# An antibody Fv against a Caldibacillus debilis regulator

The surface covered by this antibody Fv lay on a putative transcriptional regulator from Caldibacillus debilis. It was mostly helical, with adjoining loops, and mixed charged side chains with small polar and hydrophobic ones. All structures and binding effects described here were predicted by computation, and none was measured.

Target sequence: MGMGSRLRALRKENGWTIEITAQKLKLGISTYAGYEEERRTPSVPVLIKLSQLFGVSTDYLLGLTKERDIKRLEYDVSLYLTKSGLHWDGVPLTEEELRPIRNVLKLIAERKSRHL

Starting Fv: VH: EVQLQESGPSLVKPSQTLSLTCSVTGDSITLYLWSWIRKFPGNKLEYMGYISDDGSTGYHPSLKSRISITRDTSKNQYYLQLNSVTTEDTATYYCASFVGEVWGAGTTVTVSS VL: DIVLTQSPATLSVTPGDSVSLSCRASQSVDDALHWYQQKSHESPRLLIKYATERDSGIPSRFSGSGSGTDFTLSINSVETEDFGMYFCQQDQSTPFTFGGGTKLEIK

Backbone model:
């Protein structure tokens, strides 16, 4: 099964026509149809758009895995809360404001890990 | 080696329906998009419409009230119907793949009393 | 509708000359622009797809360039079999449209 067949299957699972799918990708009808018919190979930027539209990994589209699920994009709060320049809705947060928040989240995470 | 061949009448009377068949060999018509294109006297080309892999169609707006493109997947054929023809529909009609990698030989249809 | 304007309407050249044919779109078609050759009593033949990509079996003397609204088909060292009609076509958006054509003829 080539990339074109995988794209066609994903499109049909969503109930979309070629025209609608092209519109969602901001591509011409012929360009998107060309990917399904393997008349064209997507560029890296287009491959990323296809991955995002269909919710599958680029590795799945390329046939490097049979695993369809992109892990949901997960944000590790601990990576963000230790960085400087953090703000909430455009309002900067100070270290004095962030420190107790980080401590509470750390305690919550430690408690959950102990119960696993 | 995908090959396309048009068939149908060469003469149609005004107000009648023009019906053409495109026979496809070498691959299944359900894998690709397929087109009907016509060339008028005077070398003007018109893209009439297409049928997609799932049977959905896209038509030229000026033809939308009179055109129908259909298929029979068991015969590996797709069809053009153009209702209520006039002498202005006199043209050479081509079936082709969507981007035109493959074309039929064309069939000339004259609309005349 | 996207209007494709081809110029010139006619090019008269001697074999061996190099030529450029123009196709201008009334609004952007990105790279969804294709070039066809049609000789007398023949079906059209795809030369260039997606503005720049030669179709299989097309001689390297044919090349395409452009994106958006301005497109060019170039023929380096025209050969006698190259004389005929040349059309551009867009399939970015419906209705899909053809240009009016350029006739390449022997001087």
């Amino acid at each position: 099964m080539g990339m074109g067949s995988r794209l066609r299957a994903l499109r049909k699972e969503n109930g979309w026509t070629i025209e609608i799918t092209a519109q969602k990708l901001k591509l011409g009808i012929s360009t998107y149809a060309g990917y399904e018919e393997e008349r064209r190979t997507p560029s890296v930027p287009v491959l990323i758009k296809l991955s995002q539209l269909f919710g599958v990994s680029t590795d799945y589209l390329l046939g490097l895995t049979k695993e369809r699920d992109i892990k949901r994009l997960e944000y590790d709060v601990s990576l963000y809360l230790t960085k400087s320049g953090l703000h909430w809705d455009g309002v900067p947060l100070t270290e004095e404001e962030l420190r107790p928040i980080r401590n509470v989240l750390k305690l919550i995470a430690e408690r959950k890990s102990r119960h696993l | 080696e995908v090959q396309l061949q048009e068939s149908g009448p060469s003469l149609v009377k005004p107000s009648q329906t023009l019906s053409l068949t495109c026979s496809v060999t070498g691959d299944s018509i359900t894998l690709y998009l397929w087109s009907w294109i016509r060339k008028f006297p005077g070398n003007k080309l018109e893209y009439m419409g297409y049928i997609s892999d799932d049977g959905s169609t896209g038509y030229h707006p000026s033809l939308k009230s009179r055109i129908s493109i259909t298929r029979d997947t068991s015969k590996n054929q797709y069809y053009l119907q153009l209702n209520s023809v006039t002498t202005e529909d006199t043209a050479t009609y081509y079936c082709a793949s969507f981007v035109g990698e493959v074309w039929g030989a064309g069939t000339t249809v004259t609309v005349s009393s | 509708d996207i209007v494709l304007t081809q110029s010139p309407a006619t090019l008269s050249v001697t074999p061996g000359d190099s030529v450029s044919l123009s196709c201008r779109a009334s609004q952007s078609v990105d790279d969804a622009l294709h070039w066809y050759q049609q000789k007398s009593h023949e079906s059209p033949r795809l030369l260039i797809k997606y503005a720049t990509e030669r179709d299989s079996g097309i001689p390297s003397r044919f090349s395409g360039s452009g994106s958006g609204t301005d497109f060019t088909l170039s023929i380096n060292s025209v050969e006698t079999e190259d004389f005929g009609m040349y059309f551009c076509q867009q399939d970015q958006s419906t209705p899909f449209t053809f240009g009016g054509g350029t006739k390449l003829e022997i001087k």

Binder residues are marked HC (heavy chain) or LC (light chain), and unmarked residues belong to the target. Numbering is sequential along each chain rather than by an antibody scheme. Each variant was made from, and compared with, the parent: the best design up to that point.

## CDR-L3 beside Gly28 and Glu19

LC Gln92His replaced a glutamine that rested against target Gly28. Computed against the starting design, the swap was positive for binding, and it was carried forward. The histidine kept the Gly28 contact and formed a backbone-to-backbone hydrogen bond with Ile29. Among other shifts, LC Thr94 gained a hydrogen bond to Glu19, while LC Tyr50 lost one to Arg39. Because the histidine bonded through its main chain, its ring probably helped indirectly, by changing how the loop sat.

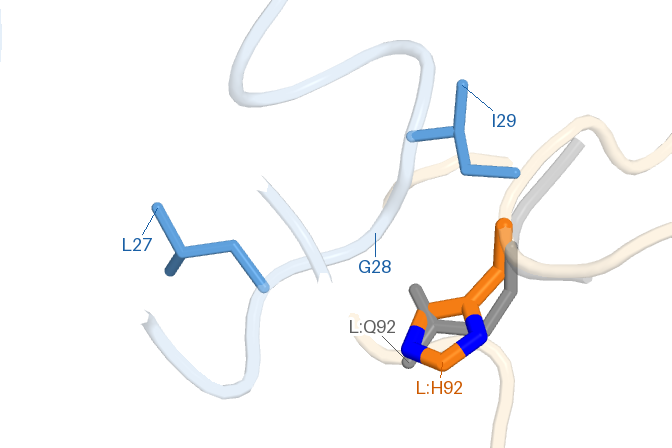
LC Gln92His beside target Leu27, Gly28 and Ile29, with the old side chain in gray, the new one in orange and target residues in blue. These views use one predicted model apiece and draw its polar contacts as dashes; the text follows the consensus of the predictions, so the two can differ.

LC Thr94Asn changed the threonine now hydrogen-bonded to Glu19. Modeling suggested that the binder retained about the same affinity, and the parent stayed as it was. Asparagine only grazed Glu19 and Ile29, while HC Leu33 gained contact with Glu37. The hydrogen bond may have been worth little, or its loss may have been offset.

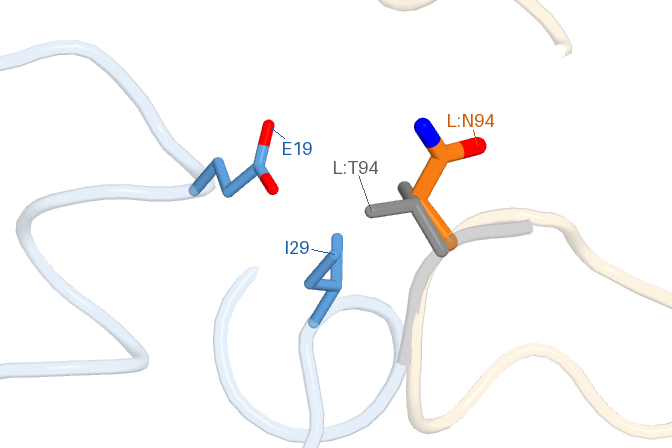
LC Thr94Asn near target Glu19 and Ile29.

## CDR-H1 and CDR-H2 around Arg8 and Glu37

HC Asp53Trp replaced a CDR-H2 aspartate that formed salt bridges with Arg8, Arg11 and Lys12, while lying close to the like-charged Glu36. In our computational screen, the swap was predicted to weaken binding. Tryptophan lay against Arg8 and hydrogen-bonded to Glu36, but the salt bridges were gone. Pairing with the basic cluster apparently mattered more than relieving the repulsion from Glu36.

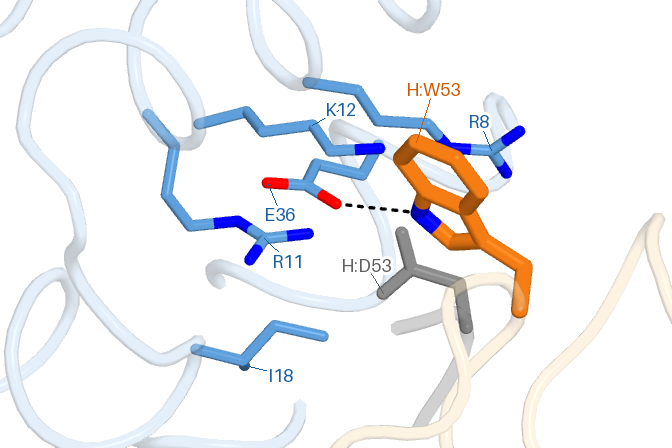
HC Asp53Trp among target Arg8, Arg11, Lys12 and Glu36.

HC Leu31Trp changed a CDR-H1 residue that held Arg8 through a backbone hydrogen bond. Under this swap, predicted binding was better, and the variant became the parent. Tryptophan preserved the bond and added packing against Gly4, Ser5 and Arg8. Glycine and serine leave a helix surface open to a broad, flat ring, and covering it likely supplied the gain.

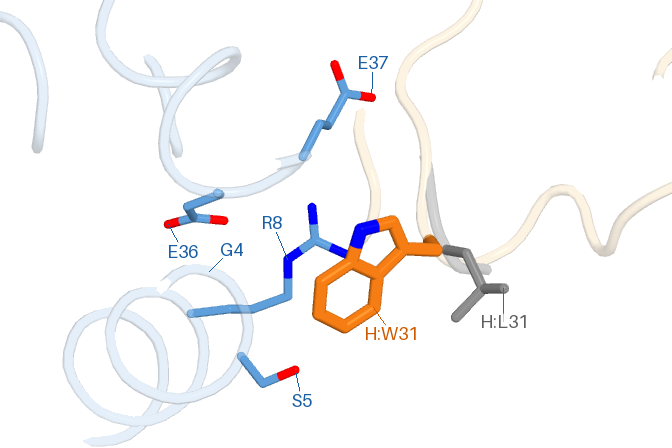
HC Leu31Trp with target Gly4, Ser5 and Arg8.

HC Leu33Asp replaced a CDR-H1 leucine that touched Glu37 and made a backbone hydrogen bond to it. Relative to the parent, the computed outcome was negative for binding. The backbone bond survived, but the new carboxylate sat near that of Glu37, so repulsion was the likely cost. Farther off, HC Glu101 lost its salt bridge to Arg39.

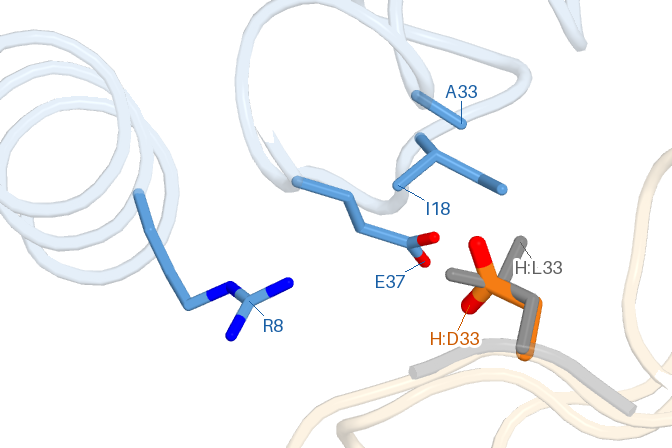
HC Leu33Asp near target Ala33 and Glu37.

## The Arg39 and Arg40 loop

HC Glu101Asn changed the CDR-H3 glutamate that lay against Arg39 and formed that salt bridge. Modeling suggested that the binder lost a great deal of affinity. The shorter, neutral asparagine scarcely reached Arg39, and the bridge from HC Asp54 to Arg11 also disappeared. Removing negative charge beside this basic loop probably contributed.

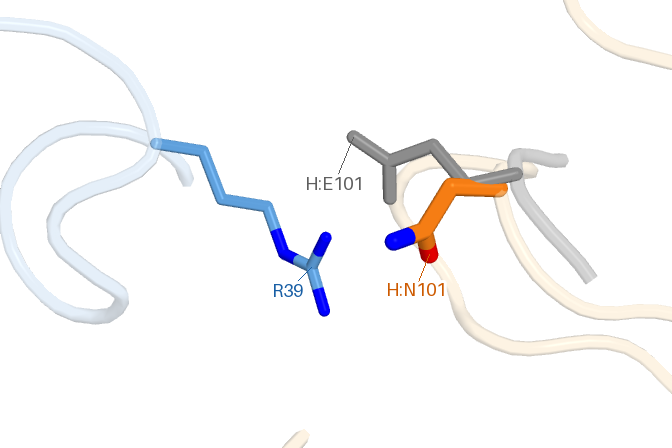
HC Glu101Asn beside target Arg39.

LC Tyr50Arg replaced a CDR-L2 tyrosine that contacted Ser30, Arg39 and Arg40 and hydrogen-bonded to the Ser30 backbone. The screen predicted a severe weakening of binding. Arginine kept only the contact with Arg40, where it brought like charges together. The variant seemed to pay both for that repulsion and for losing a ring that spanned helix and loop.

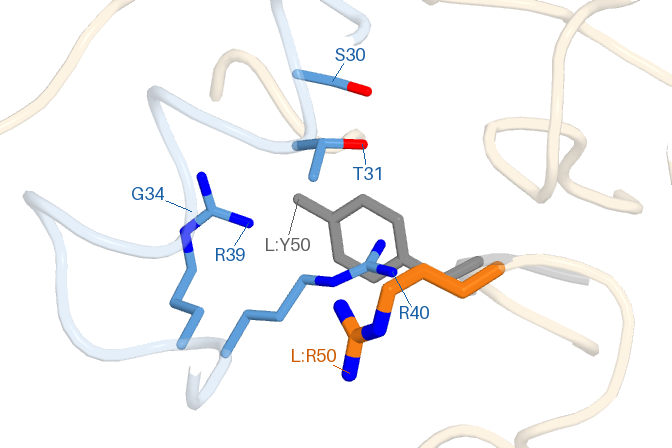
LC Tyr50Arg with target Ser30, Arg39 and Arg40.

## Heavy-chain contacts at Arg11 and Glu37

HC Asp54Leu changed the CDR-H2 aspartate that was salt-bridged to Arg11. With leucine there, modeled binding was worse. The new side chain leaned on Lys12, and HC Trp31 came away from Gly4 and Ser5. New contacts between HC Tyr50 and Glu19 did not make up the difference. As at HC position 53, the basic cluster appeared to prefer an acid to a hydrophobic group.

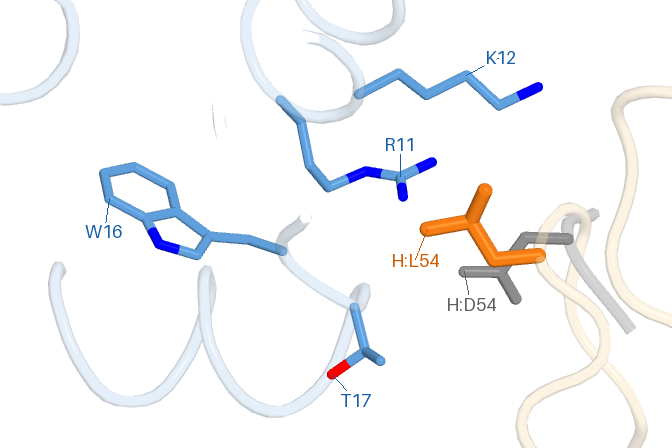
HC Asp54Leu near target Arg11, Lys12, Trp16 and Thr17.

HC Tyr32Val replaced a CDR-H1 tyrosine that rested on Glu37. The computed comparison with the parent came out negative for binding. Valine touched Ile18 and Glu37 and made a backbone hydrogen bond to the latter, and nearby loop residues gained backbone bonds to Arg8. However, HC Trp31 lost its packing against Gly4, Ser5 and Arg8, which may have outweighed those additions.

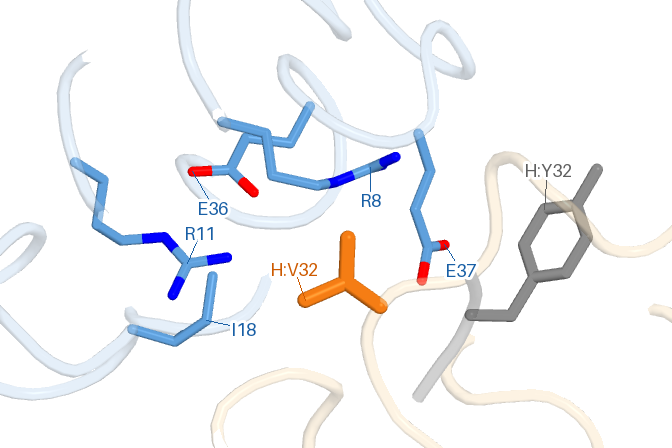
HC Tyr32Val with target Arg8, Ile18 and Glu37.

HC Tyr32Ala exchanged the same Glu37-facing tyrosine for alanine. According to the modeling, the binder lost affinity. Alanine made little contact with Glu37, and HC Trp31 shed the same packing as in the valine variant. Together, these swaps suggested that the tyrosine helped hold its neighbor against the target.

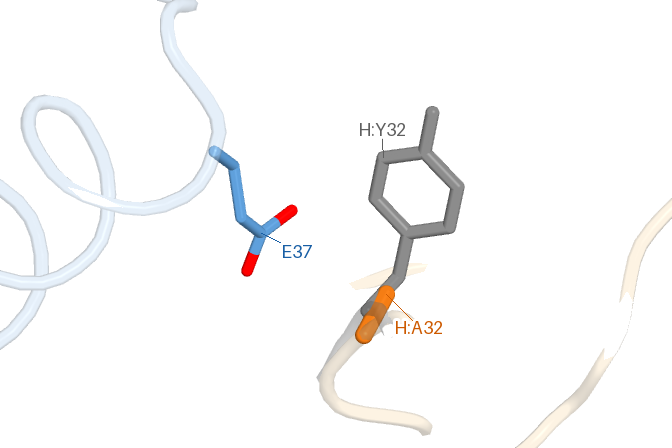
HC Tyr32Ala beside target Glu37.

## The surface from Ile29 to Arg40

HC Thr30Gly/Tyr50Val/Val99Ala made a swap in each heavy-chain CDR. The threonine had only brushed Arg8, and the tyrosine Glu19 and Ile29, whereas the valine packed against Arg39. In the screen, the combination was predicted to weaken binding greatly. Glycine remained marginal, the new valine had no stable target contact, and alanine still touched Arg39, although HC Glu101 lost its hold on that residue. The smaller side chains may have left the loops less supported, but no single swap could be blamed.

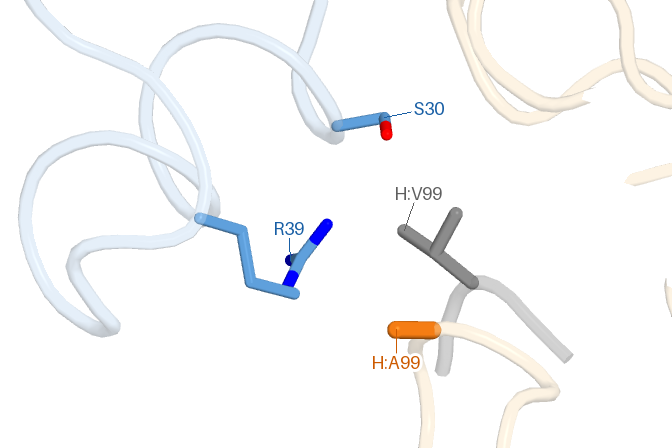
HC Val99Ala near target Ser30 and Arg39.

LC Tyr50Gln put a neutral amide in place of the ring that lay across Ser30, Arg39 and Arg40. Under this swap, predicted binding was far worse. Glutamine contacted only Arg40, and the salt bridge from HC Glu101 to Arg39 was lost. Since a neutral replacement also fared badly, repulsion alone was unlikely to explain the arginine result. Both variants lacked the ring's broad packing and its hydrogen bond to the Ser30 backbone.

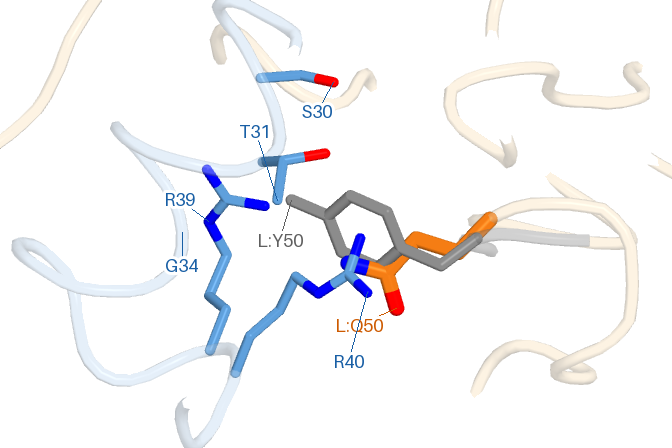
LC Tyr50Gln with target Ser30, Arg39 and Arg40.

HC Ser56Asp/Phe98Leu was combined with LC His34Pro. The CDR-H2 serine had lightly touched Thr17, the CDR-H3 phenylalanine had covered Ser30 and Ala33, and the CDR-L1 histidine had just reached Ser30. Computed against the parent, the set was negative for binding. Aspartate packed against Thr17, leucine kept Ser30 but not Ala33, and proline made no lasting contact. LC Tyr50 also let go of Ser30. A looser fit around that serine was a plausible cause, though the swaps were not tested separately.

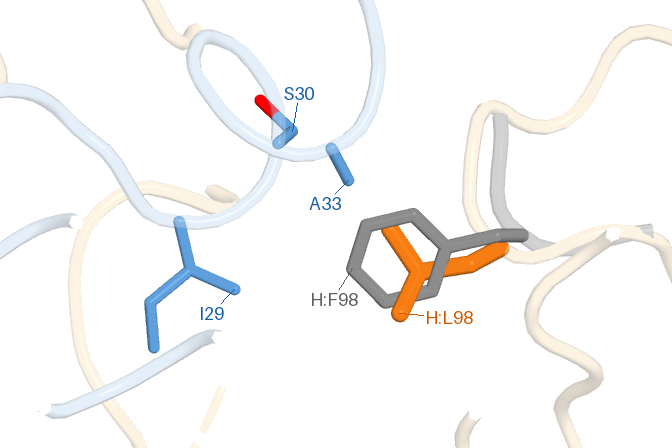
HC Phe98Leu near target Ile29, Ser30 and Ala33.

HC Val99Ile was combined with LC Val29Ile/Ala32Asp in CDR-L1. HC Val99 had rested on Arg39, LC Val29 had no consistent target contact, and LC Ala32 had skimmed Ser30 and Thr31. Modeling suggested that the binder gained affinity, and all three swaps passed into the parent.

Each isoleucine behaved much like the valine it replaced, whereas LC Asp32 packed against Ser30 and hydrogen-bonded to both the backbone and side chain of Thr31. LC Tyr50 gained hydrogen bonds to Ser30 and Arg39, while HC Glu101 lost its salt bridge. Carboxylates are good partners for the free backbone NH groups near the start of a helix, so the aspartate may have contributed, but no variant isolated its effect.

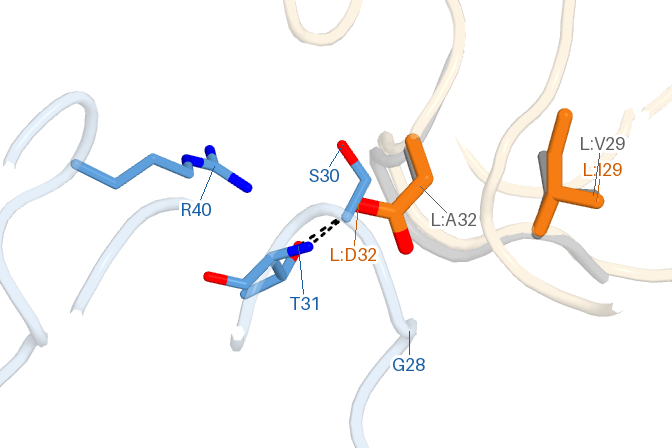
LC Val29Ile/Ala32Asp with target Gly28, Ser30, Thr31 and Arg40.

HC Glu101Gln changed a glutamate that, in this parent, made only slight contact with Arg39. Our screen predicted weaker binding. Glutamine hydrogen-bonded to Arg39, but LC Tyr50 lost its own bond to that residue, and LC Thr94 lost its bond to Glu19. Direct contacts at the swapped position did not explain the result. Taken with the asparagine variant, it suggested that negative charge helped here even without a close salt bridge.

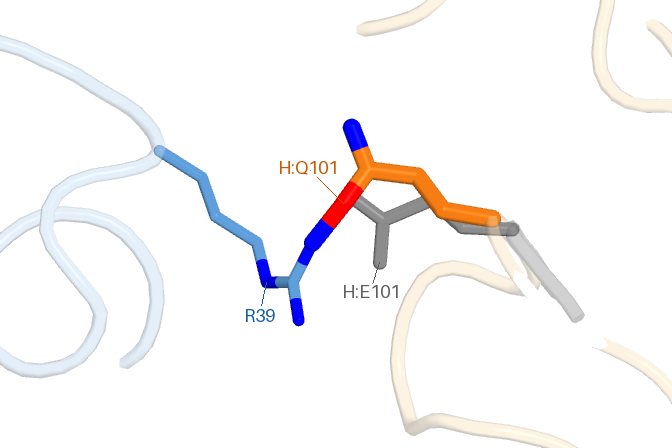
HC Glu101Gln beside target Arg39.

LC Phe96Lys replaced the CDR-L3 phenylalanine that sat against target Ile29. With lysine in its place, computed binding was much worse. Lysine found no steady partner on the target, and LC Asp32 and LC Tyr50 lost some of their contacts with Ser30 and Thr31. HC Phe98 picked up Ile29 and HC Glu101 regained its salt bridge, without rescuing the variant. Putting a charge into a hydrophobic contact was probably costly.

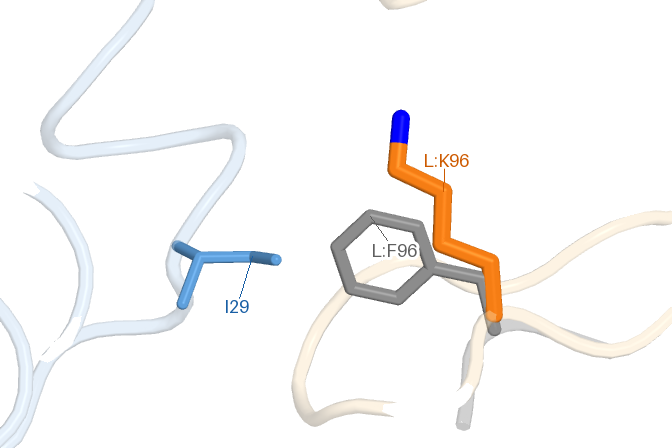
LC Phe96Lys beside target Ile29.

## The whole interface

The best design carried HC Leu31Trp/Val99Ile and LC Val29Ile/Ala32Asp/Gln92His. It was predicted to bind far better than the starting Fv, and its interface was modeled with confidence.

Final Fv: VH: EVQLQESGPSLVKPSQTLSLTCSVTGDSITWYLWSWIRKFPGNKLEYMGYISDDGSTGYHPSLKSRISITRDTSKNQYYLQLNSVTTEDTATYYCASFIGEVWGAGTTVTVSS VL: DIVLTQSPATLSVTPGDSVSLSCRASQSIDDDLHWYQQKSHESPRLLIKYATERDSGIPSRFSGSGSGTDFTLSINSVETEDFGMYFCQQDHSTPFTFGGGTKLEIK

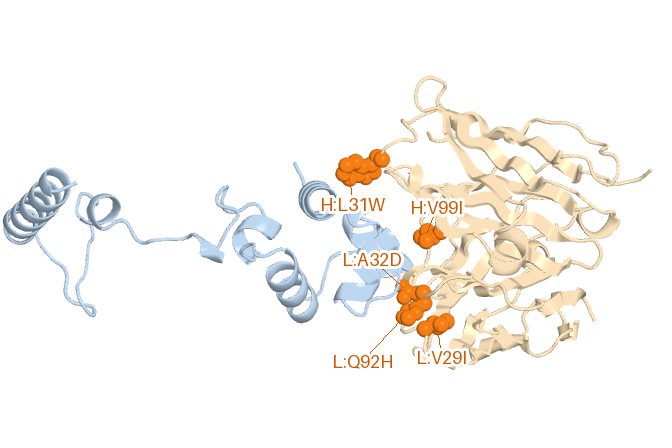
The final complex, with the target in pale blue, the binder in pale orange and side chains that differ from the start as orange spheres.

The predictions favored aromatic side chains at several points: tryptophan at HC 31 over Gly4, Ser5 and Arg8, tyrosine at HC 32 against Glu37, tyrosine at LC 50 between Ser30 and the arginine loop, and phenylalanine at LC 96 on Ile29. Histidine was preferred to glutamine at LC 92, while LC 94 accepted either threonine or asparagine.

They also favored acids facing basic patches, with aspartates at HC 53 and 54 toward the Arg8, Arg11 and Lys12 cluster, and glutamate at HC 101 near Arg39. Support for LC Asp32, LC Ile29, HC Phe98 and HC Ile99 came only from combined swaps. LC Asp31 paired with Arg40 and LC Asp91 hydrogen-bonded to Ser30, but neither was varied.

The changes to avoid, by these predictions, were removing the heavy-chain acids, trading the interface rings for small or flexible side chains, placing like charges beside Glu37 or Arg40, and putting a charge where LC Phe96 met Ile29.